# Tuning a minibinder against NinB

The target is the recombination protein NinB. Its site is a mostly helical surface where nonpolar side chains lie among polar and charged ones, and an 86-residue minibinder meets it with two helices.

Target sequence: MTSKKMNPLYFRLTSDEVRDNCIKTLFMAQQSSEEVLEVIVQPESRKRSLAQNRLYWLWITQAADEWGDAKEGVHYDFKWRFLLKIYYRDSRSFAAMCDSIKALQDLDLQHYDMIAKEVVSLVSTTKATDKQMSEYLDDIYRFCYAQGLFLLIPEDLAWVRD

Starting binder: GTRRKLRKVRRAIYKLRKQAGQYPNYPDNLPTDDNTPGERAVRLRNVASDAETYFSYLALIRALERLERELERQLARELRSGGPPD

The two are predicted to dock like this:
């Protein structure tokens, strides 16, 4: 153990075994720590969505750097490729919106881009459920892997993909 | 042609406005004093969801209305030059 700081420890209390390990670790940390420790107990879902968002933007940045693109352009492309399809599957209203404008696909590129840009703006990562975001992140990972880009998963975010 | 494109845009706006009409019922869905805390939370979530969906429809409709105006200007130009509208 280092003399000054310890990294935050996280336990997902999904079973009696994990709970017991958490309690054991707490006792050992208290005995060995030079500092007063803080324990936070809270529902997992709020931390998970924040962690998913951080991982997403890390991956957007990595892909943008690798491909020489702006982050906003990569964000738009990934939403168009993957998140739009998830929303079309999972949202009756979004599917109805897309179906209502389907006939406009034969407009000239400039006019079609006006509408497509608005449709993609309706596909917000802040509205995605944790399950939808998880699927979206998996799609991004597989796509980048197929392109030869191995997206980094920092140690403090590895649990998000469980 | 331009008339055909304009008809398609107008039809899309019409469809979207009809669909959006399903979501403006938030006064009727607001929580009341008779609701339990759990029921109030569900009602507030539903009202927020309906409003968000409605504004999403409006955002798309507004974009189509901008396109409609552009196509109307284009059609007017074509008619002044004597070209066929479609």
């Amino acid at each position: 153990m280092t003399s000054k700081k310890m990294n935050p420890l996280y336990f997902r209390l999904t079973s009696d075994e994990v709970r017991d390990n958490c309690i054991k670790t707490l006792f050992m940390a208290q005995q060995s720590s030079e500092e007063v420790l803080e324990v936070i107990v809270q529902p997992e879902s709020r931390k998970r969505s924040l962690a998913q968002n951080r991982l997403y933007w890390l991956w957007i940045t990595q892909a943008a750097d690798e491909w020489g693109d702006a982050k906003e352009g990569v964000h738009y492309d990934f939403k168009w490729r993957f998140l739009l399809k998830i929303y079309y599957r999972d949202s009756r209203s979004f599917a109805a919106m897309c179906d209502s404008i389907k006939a406009l696909q034969d407009l000239d590129l400039q006019h079609y881009d006006m509408i497509a840009k608005e449709v993609v703006s309706l596909v917000s990562t802040t509205k995605a459920t944790d399950k939808q975001m998880s699927e979206y992140l998996d799609d991004i990972y597989r796509f980048c892997y197929a392109q030869g880009l191995f997206l980094l998963i920092p140690e403090d975010l590895a649990w998000v993909r469980d | 042609g331009t008339r055909r494109k304009l008809r398609k845009v107008r039809r899309a706006i019409y469809k979207l406005r009809k669909q959006a009409g399903q979501y403006p019922n938030y006064p009727d869905n607001l929580p009341t004093d008779d609701n339990t805390p759990g029921e109030r939370a569900v009602r507030l979530r539903n009202v927020a969801s309906d409003a968000e969906t409605y504004f999403s429809y409006l955002a798309l409709i507004r974009a189509l209305e901008r396109l409609e105006r552009e196509l109307e200007r284009q059609l007017a130009r074509e008619l002044r030059s004597g070209g066929p509208p479609d």

All structures and effects on binding described here come from computation, not experiment. Each mutant is compared with the reference, the best design up to that point, and its changes are kept only if it becomes the new reference. Changes are always in the binder.

## The middle of helix 2 and the end of helix 1

Binder S56 rests against target M97. Does S56->N enhance binding?

No, predicted binding is about the same. N56 touches target L122 instead of M97, so one polar side chain seems to substitute for another without net benefit.

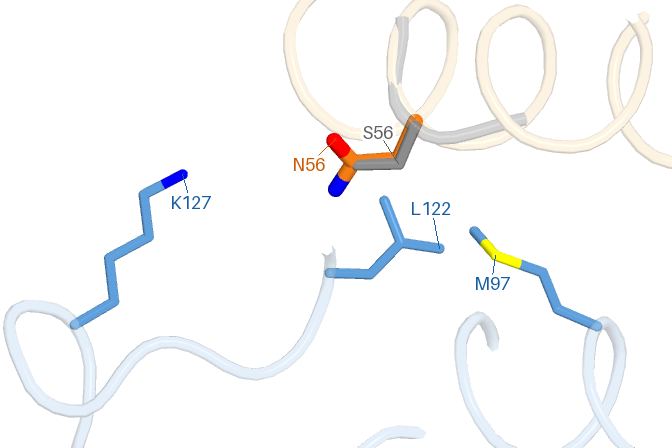
S56->N beside target M97, L122 and K127, with the old side chain in gray, the new one in orange and target residues in blue. The close-ups each come from a single predicted structure, whose polar contacts are dashed; a bond that most other predictions lack is treated as absent in the text.

Binder P24, in helix 1, has no lasting contact with the target. Does the P24->K mutant bind more tightly than the reference?

Yes, it is predicted to bind more tightly, and it becomes the reference. K24 makes no lasting contact either, so the interface does not explain the gain. Proline lacks the backbone NH used in helical hydrogen bonds, and replacing it may steady the helix.

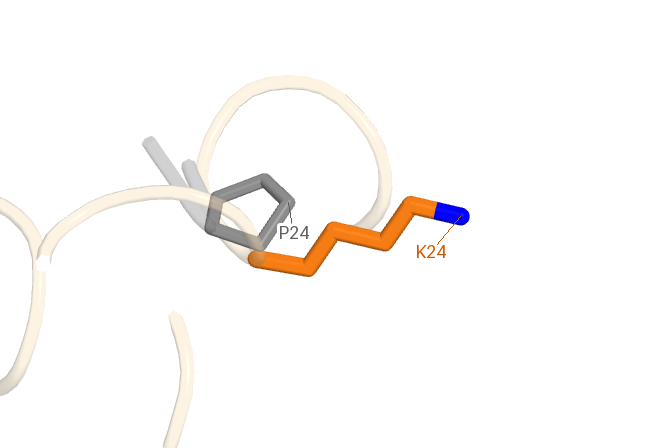
P24->K, with no target residue near enough to be drawn.

## The surface from target H111 to L122

Binder L16 lies against target M97 and S100, R66 grazes M114 and E118, and L67 sits on H111, M114 and I115. If only improved binding counts, does L16->I + R66->Q + L67->K qualify?

It doesn't; predicted binding falls sharply, and the binder cannot be placed reliably on the target. A charge at the largely nonpolar contact of position 67 is a plausible cause, though the three changes are not separated.

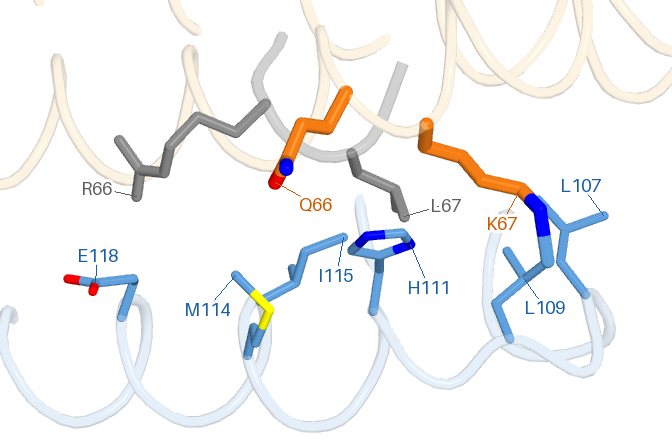
L67->K and R66->Q near target H111, M114, I115 and E118.

Binder A63 touches target E118. Does A63->I enhance binding?

No, computed binding is essentially unaltered. I63 reaches target M114 as well as E118. Elsewhere, binder A12 and L64 gain target L104, L60 trades M97 for I101, and L67 loses I115. The extra bulk appears to redistribute the packing without improving it.

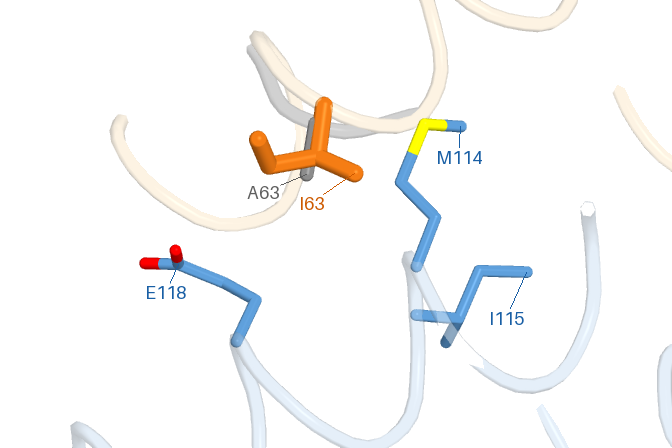
A63->I beside target M114, I115 and E118.

Binder E52 packs against target K127 and forms a salt bridge with it, L64 contacts I115, and E70 only brushes H111. Does E52->D + L64->A + E70->L bind more tightly than the reference?

Yes, modelled binding is tighter, and all three changes join K24 in the reference. D52 keeps the salt bridge, A64 hardly reaches I115, and L70 lies on target H111 and M114. Binder A12 gains target I101 and L104, and A59 gains E118, while L16 loses M97. A smaller residue at 64 may let helix 1 settle closer, but no single change can be credited.

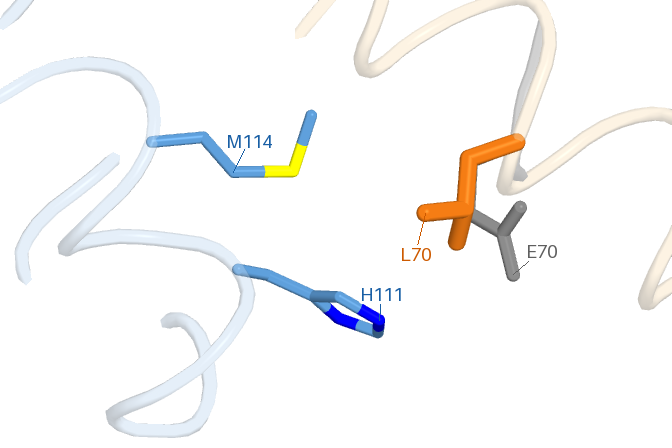
E70->L beside target H111 and M114.

Binder D52 pairs with target K127, L60 lies on M97 and E118, and L67 covers H111, M114 and I115. Does D52->E + L60->R + L67->P qualify as an improvement?

It doesn't; predicted binding drops steeply, and no trustworthy bound arrangement emerges. Glutamate at 52 forms the salt bridge in earlier designs, so suspicion falls on the other two changes. Proline can disrupt helix 2, and arginine brings bulk and charge to a partly nonpolar contact.

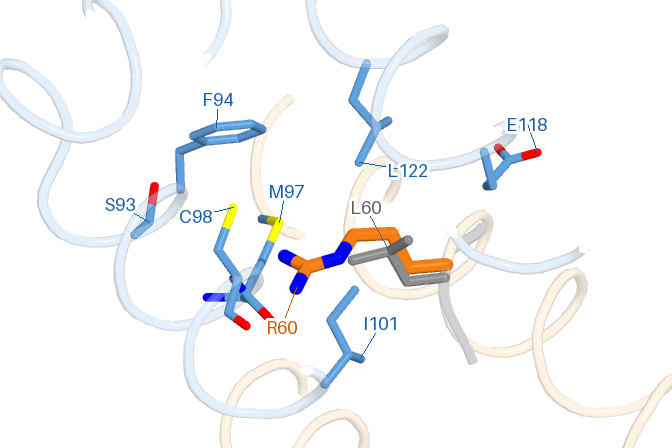
L60->R, with the mutant laid onto the earlier design's pose, among target residues including M97, I101, E118 and L122.

Binder L60 contacts target M97 and E118, while R66 skims M114 and E118, and Q74 skims H111. Does L60->I + R66->K + Q74->M enhance binding?

No, it reduces predicted binding. I60 keeps E118 and meets target V119 and L122, but leaves M97. K66 only grazes M114. M74 settles on H111 as binder L70 loses it, and binder L16 gains target I101. Leucine's shape may suit position 60 better, although the other changes could share the blame.

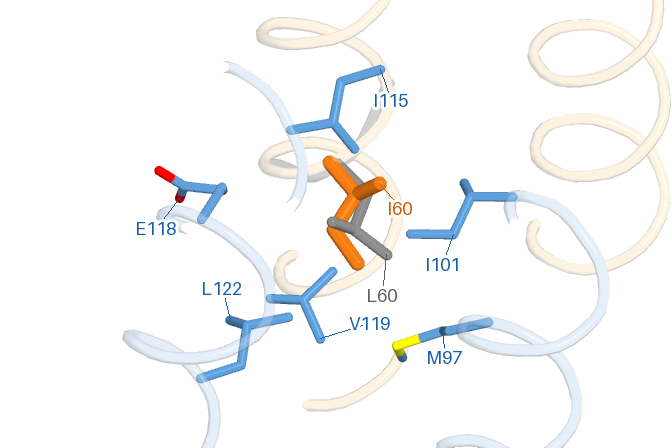
L60->I among target M97, I101, I115, E118, V119 and L122.

In the current reference, binder S56 touches both target M97 and L122. Does the S56->V mutant bind more tightly?

No; computed binding is much weaker. V56 keeps only L122, while binder A12 loses target I101 and binder L67 loses target M114. Since asparagine is tolerated here in the starting design, size alone is an unlikely cause. Valine's branching next to the backbone, or its lack of a polar group, may shift how the binder sits.

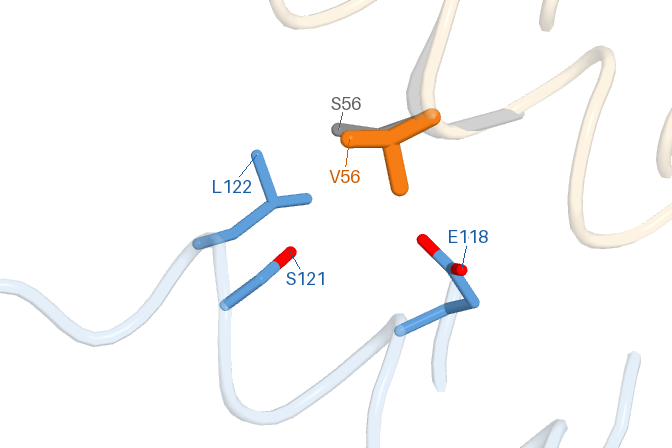
S56->V, with the old binder laid onto the new pose, beside target E118, S121 and L122.

## The target's L107 loop and the E118 flank

Binder K5 lies along target L107 and forms a salt bridge with D108, while A64 and L71 make only glancing contact with I115 and H111, respectively. On a budget that covers only improvements, does K5->Y + A64->L + L71->K qualify?

It doesn't; binding is expected to go down. Y5 contacts target L104 and L107, L64 contacts I101 and I115, and K71 takes over the D108 salt bridge while resting on H111. Binder L16 regains target M97, but A12 loses I101 and L104, and K15 loses S100. The larger side chains at 5 and 64 may prop helix 1 away from the target, though neither is tested alone.

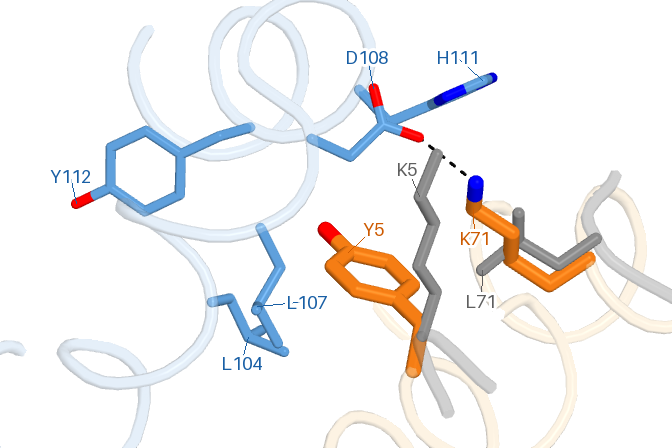
K5->Y and L71->K near target L104, L107, D108, H111 and Y112.

Binder A63 still sits against target E118. Does A63->K enhance binding?

No, it reduces modelled binding. K63 touches E118 but forms no salt bridge, despite the opposite charges. Binder L16 gains target I101 and R66 gains M114, while L70 loses H111. Isoleucine is tolerated here in an earlier reference, so the cost may come from partly burying an unpaired charge.

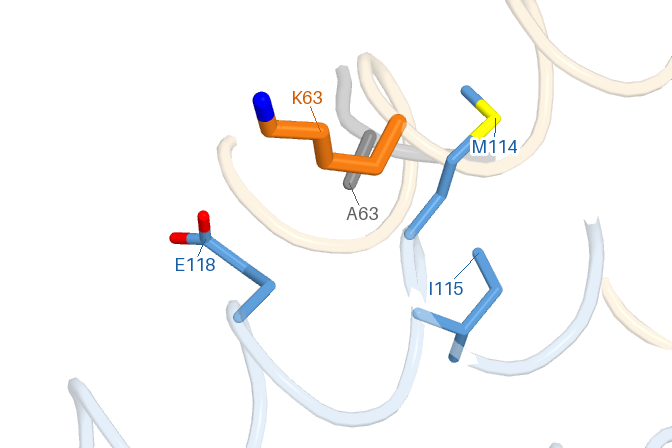
A63->K beside target M114, I115 and E118.

## Helix 1 against target S100 to L104

Binder Q19 forms a hydrogen bond with target S100. Does the Q19->E mutant bind more tightly than the reference?

No, predicted binding is essentially unchanged. E19 keeps the hydrogen bond, and binder L16 gains target I101. Both glutamine and glutamate can accept a hydrogen bond from serine, which probably explains why either serves.

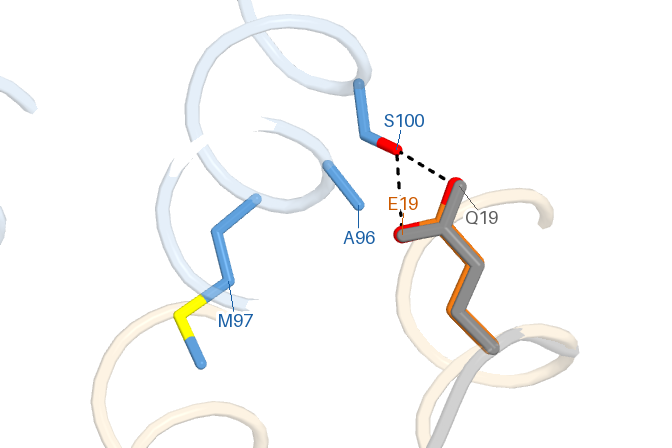
Q19->E beside target A96, M97 and S100.

Binder A12 nestles against target I101 and L104. Does A12->I qualify as an improvement?

It doesn't; computed binding goes down. I12 keeps both contacts and adds target S100, while binder A59 loses target E118. Alanine seems to fill this space already, so a larger side chain may wedge the proteins apart even as it touches more of the target.

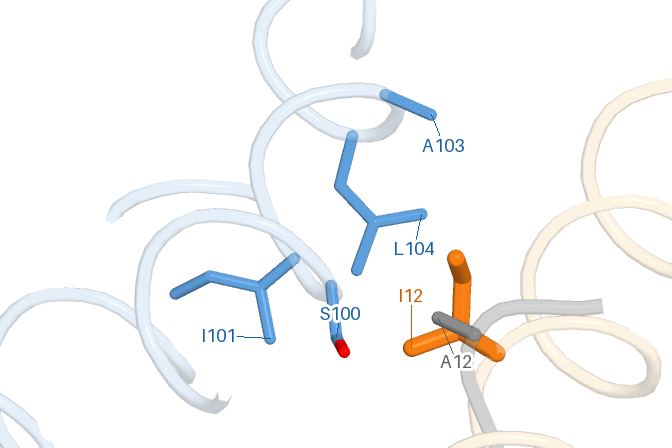
A12->I beside target S100, I101, A103 and L104.

## Helix 2 against target H111 and M114

Binder L70 lies across target H111 and M114. Does L70->K enhance binding?

No, predicted binding hardly moves. K70 touches the same residues. Its hydrocarbon stem can presumably stand in for leucine while its charged tip stays in water.

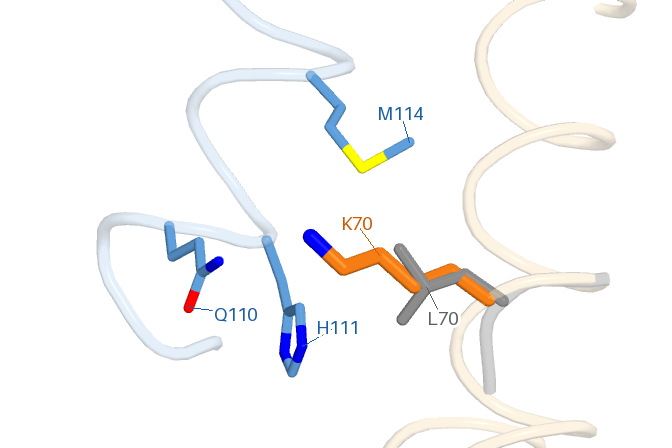
L70->K beside target Q110, H111 and M114.

Binder L67 sits on target H111, M114 and I115. Does the L67->I mutant bind more tightly than the reference?

Yes, it is predicted to bind more tightly, and it becomes the reference. I67 keeps the same partners. Binder V9 gains target L107, L16 gains I101 and A63 gains I115, while A59 loses E118. Moving the branch point preserves the nonpolar character and may let both helices seat more snugly.

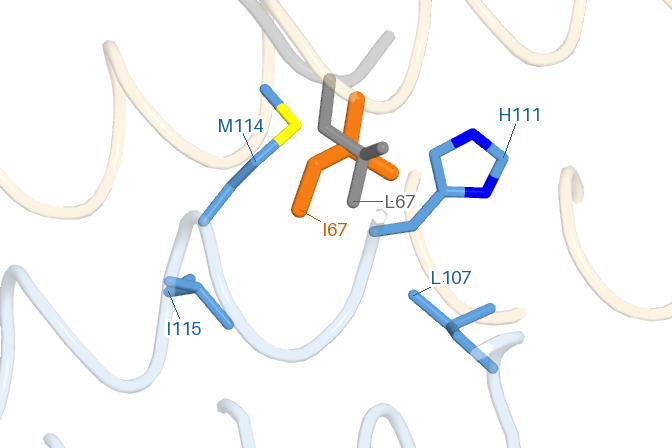
L67->I among target L107, H111, M114 and I115.

Binder V9 touches target L104 and L107, K15 leans on S100, and I67 covers H111, M114 and I115. If only stronger binding earns a place, does V9->I + K15->S + I67->E qualify?

It doesn't; modelled binding falls a long way. I9 keeps only L104, S15 hydrogen bonds to S100, and E67 hydrogen bonds to H111 while still lying on M114 and I115. Binder L16, L60 and A63 lose target I101, L122 and I115, respectively. The new hydrogen bonds probably cannot repay the cost of a carboxylate against nonpolar side chains, though the changes at 9 and 15 may contribute to the loss.

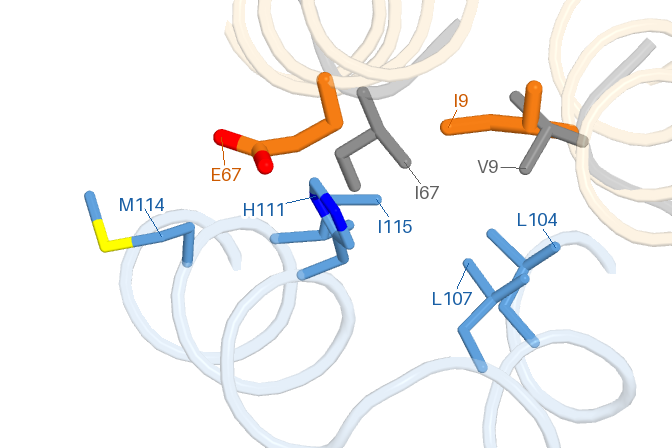
I67->E and V9->I near target L104, L107, H111, M114 and I115.

Binder L70 now rests on target M114 alone. Does L70->E enhance binding?

No, predicted binding stays about level. E70 contacts M114 and target H111, forming a hydrogen bond with the latter. Binder A59 regains target E118, and A63 loses I115. Because restoring the original glutamate makes so little difference, the earlier gain from E52->D + L64->A + E70->L probably owes more to the changes at 52 or 64.

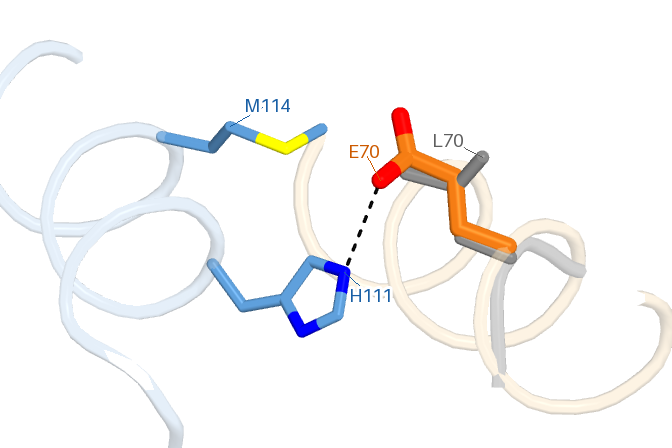
L70->E beside target H111 and M114.

## The whole interface

The best design carries P24->K + E52->D + L64->A + L67->I + E70->L. It is predicted to bind far better than the starting binder, and its interface is modelled with confidence.

Final binder: GTRRKLRKVRRAIYKLRKQAGQYKNYPDNLPTDDNTPGERAVRLRNVASDADTYFSYLALIRAAERIERLLERQLARELRSGGPPD

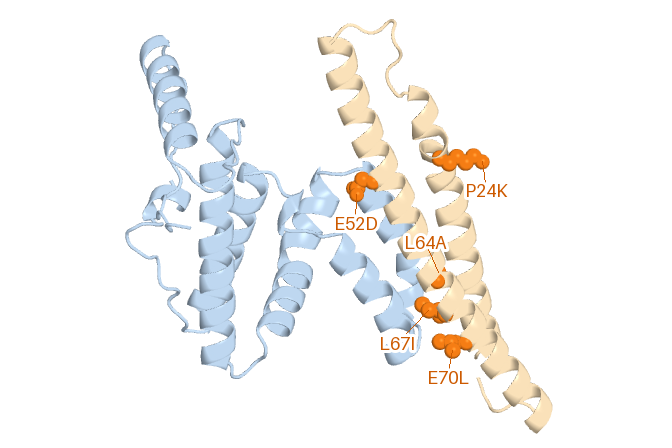
The whole final complex, with the target in pale blue, the binder in pale orange and side chains that differ from the start as orange spheres.

The predictions favor a closely fitted nonpolar core. On binder helix 2, isoleucine at 67 covers target H111, M114 and I115, leucine at 60 spans M97, E118, V119 and L122, and Y57 rests on M97. On helix 1, binder V9, A12 and L16 cover target I101, L104 and L107. Small side chains appear to let these surfaces meet: alanine at 12, serine at 56 and, less certainly, alanine at 64. Away from the contacts, lysine is favored over proline at 24.

Around the core, the favored design matches the target's charges, with binder K5 paired to target D108, K8 to D106 and D52 to K127. Binder position 19 hydrogen bonds to target S100 as either glutamine or glutamate, and position 70 accepts leucine, lysine or glutamate.

The predictions argue against valine at binder position 56, isoleucine at 12 and lysine at 63. They also disfavor a charge or proline at 67 and arginine or isoleucine at 60, although that evidence comes only from combined changes. What they reward is a side chain that fits its own spot while leaving both helices seated on NinB.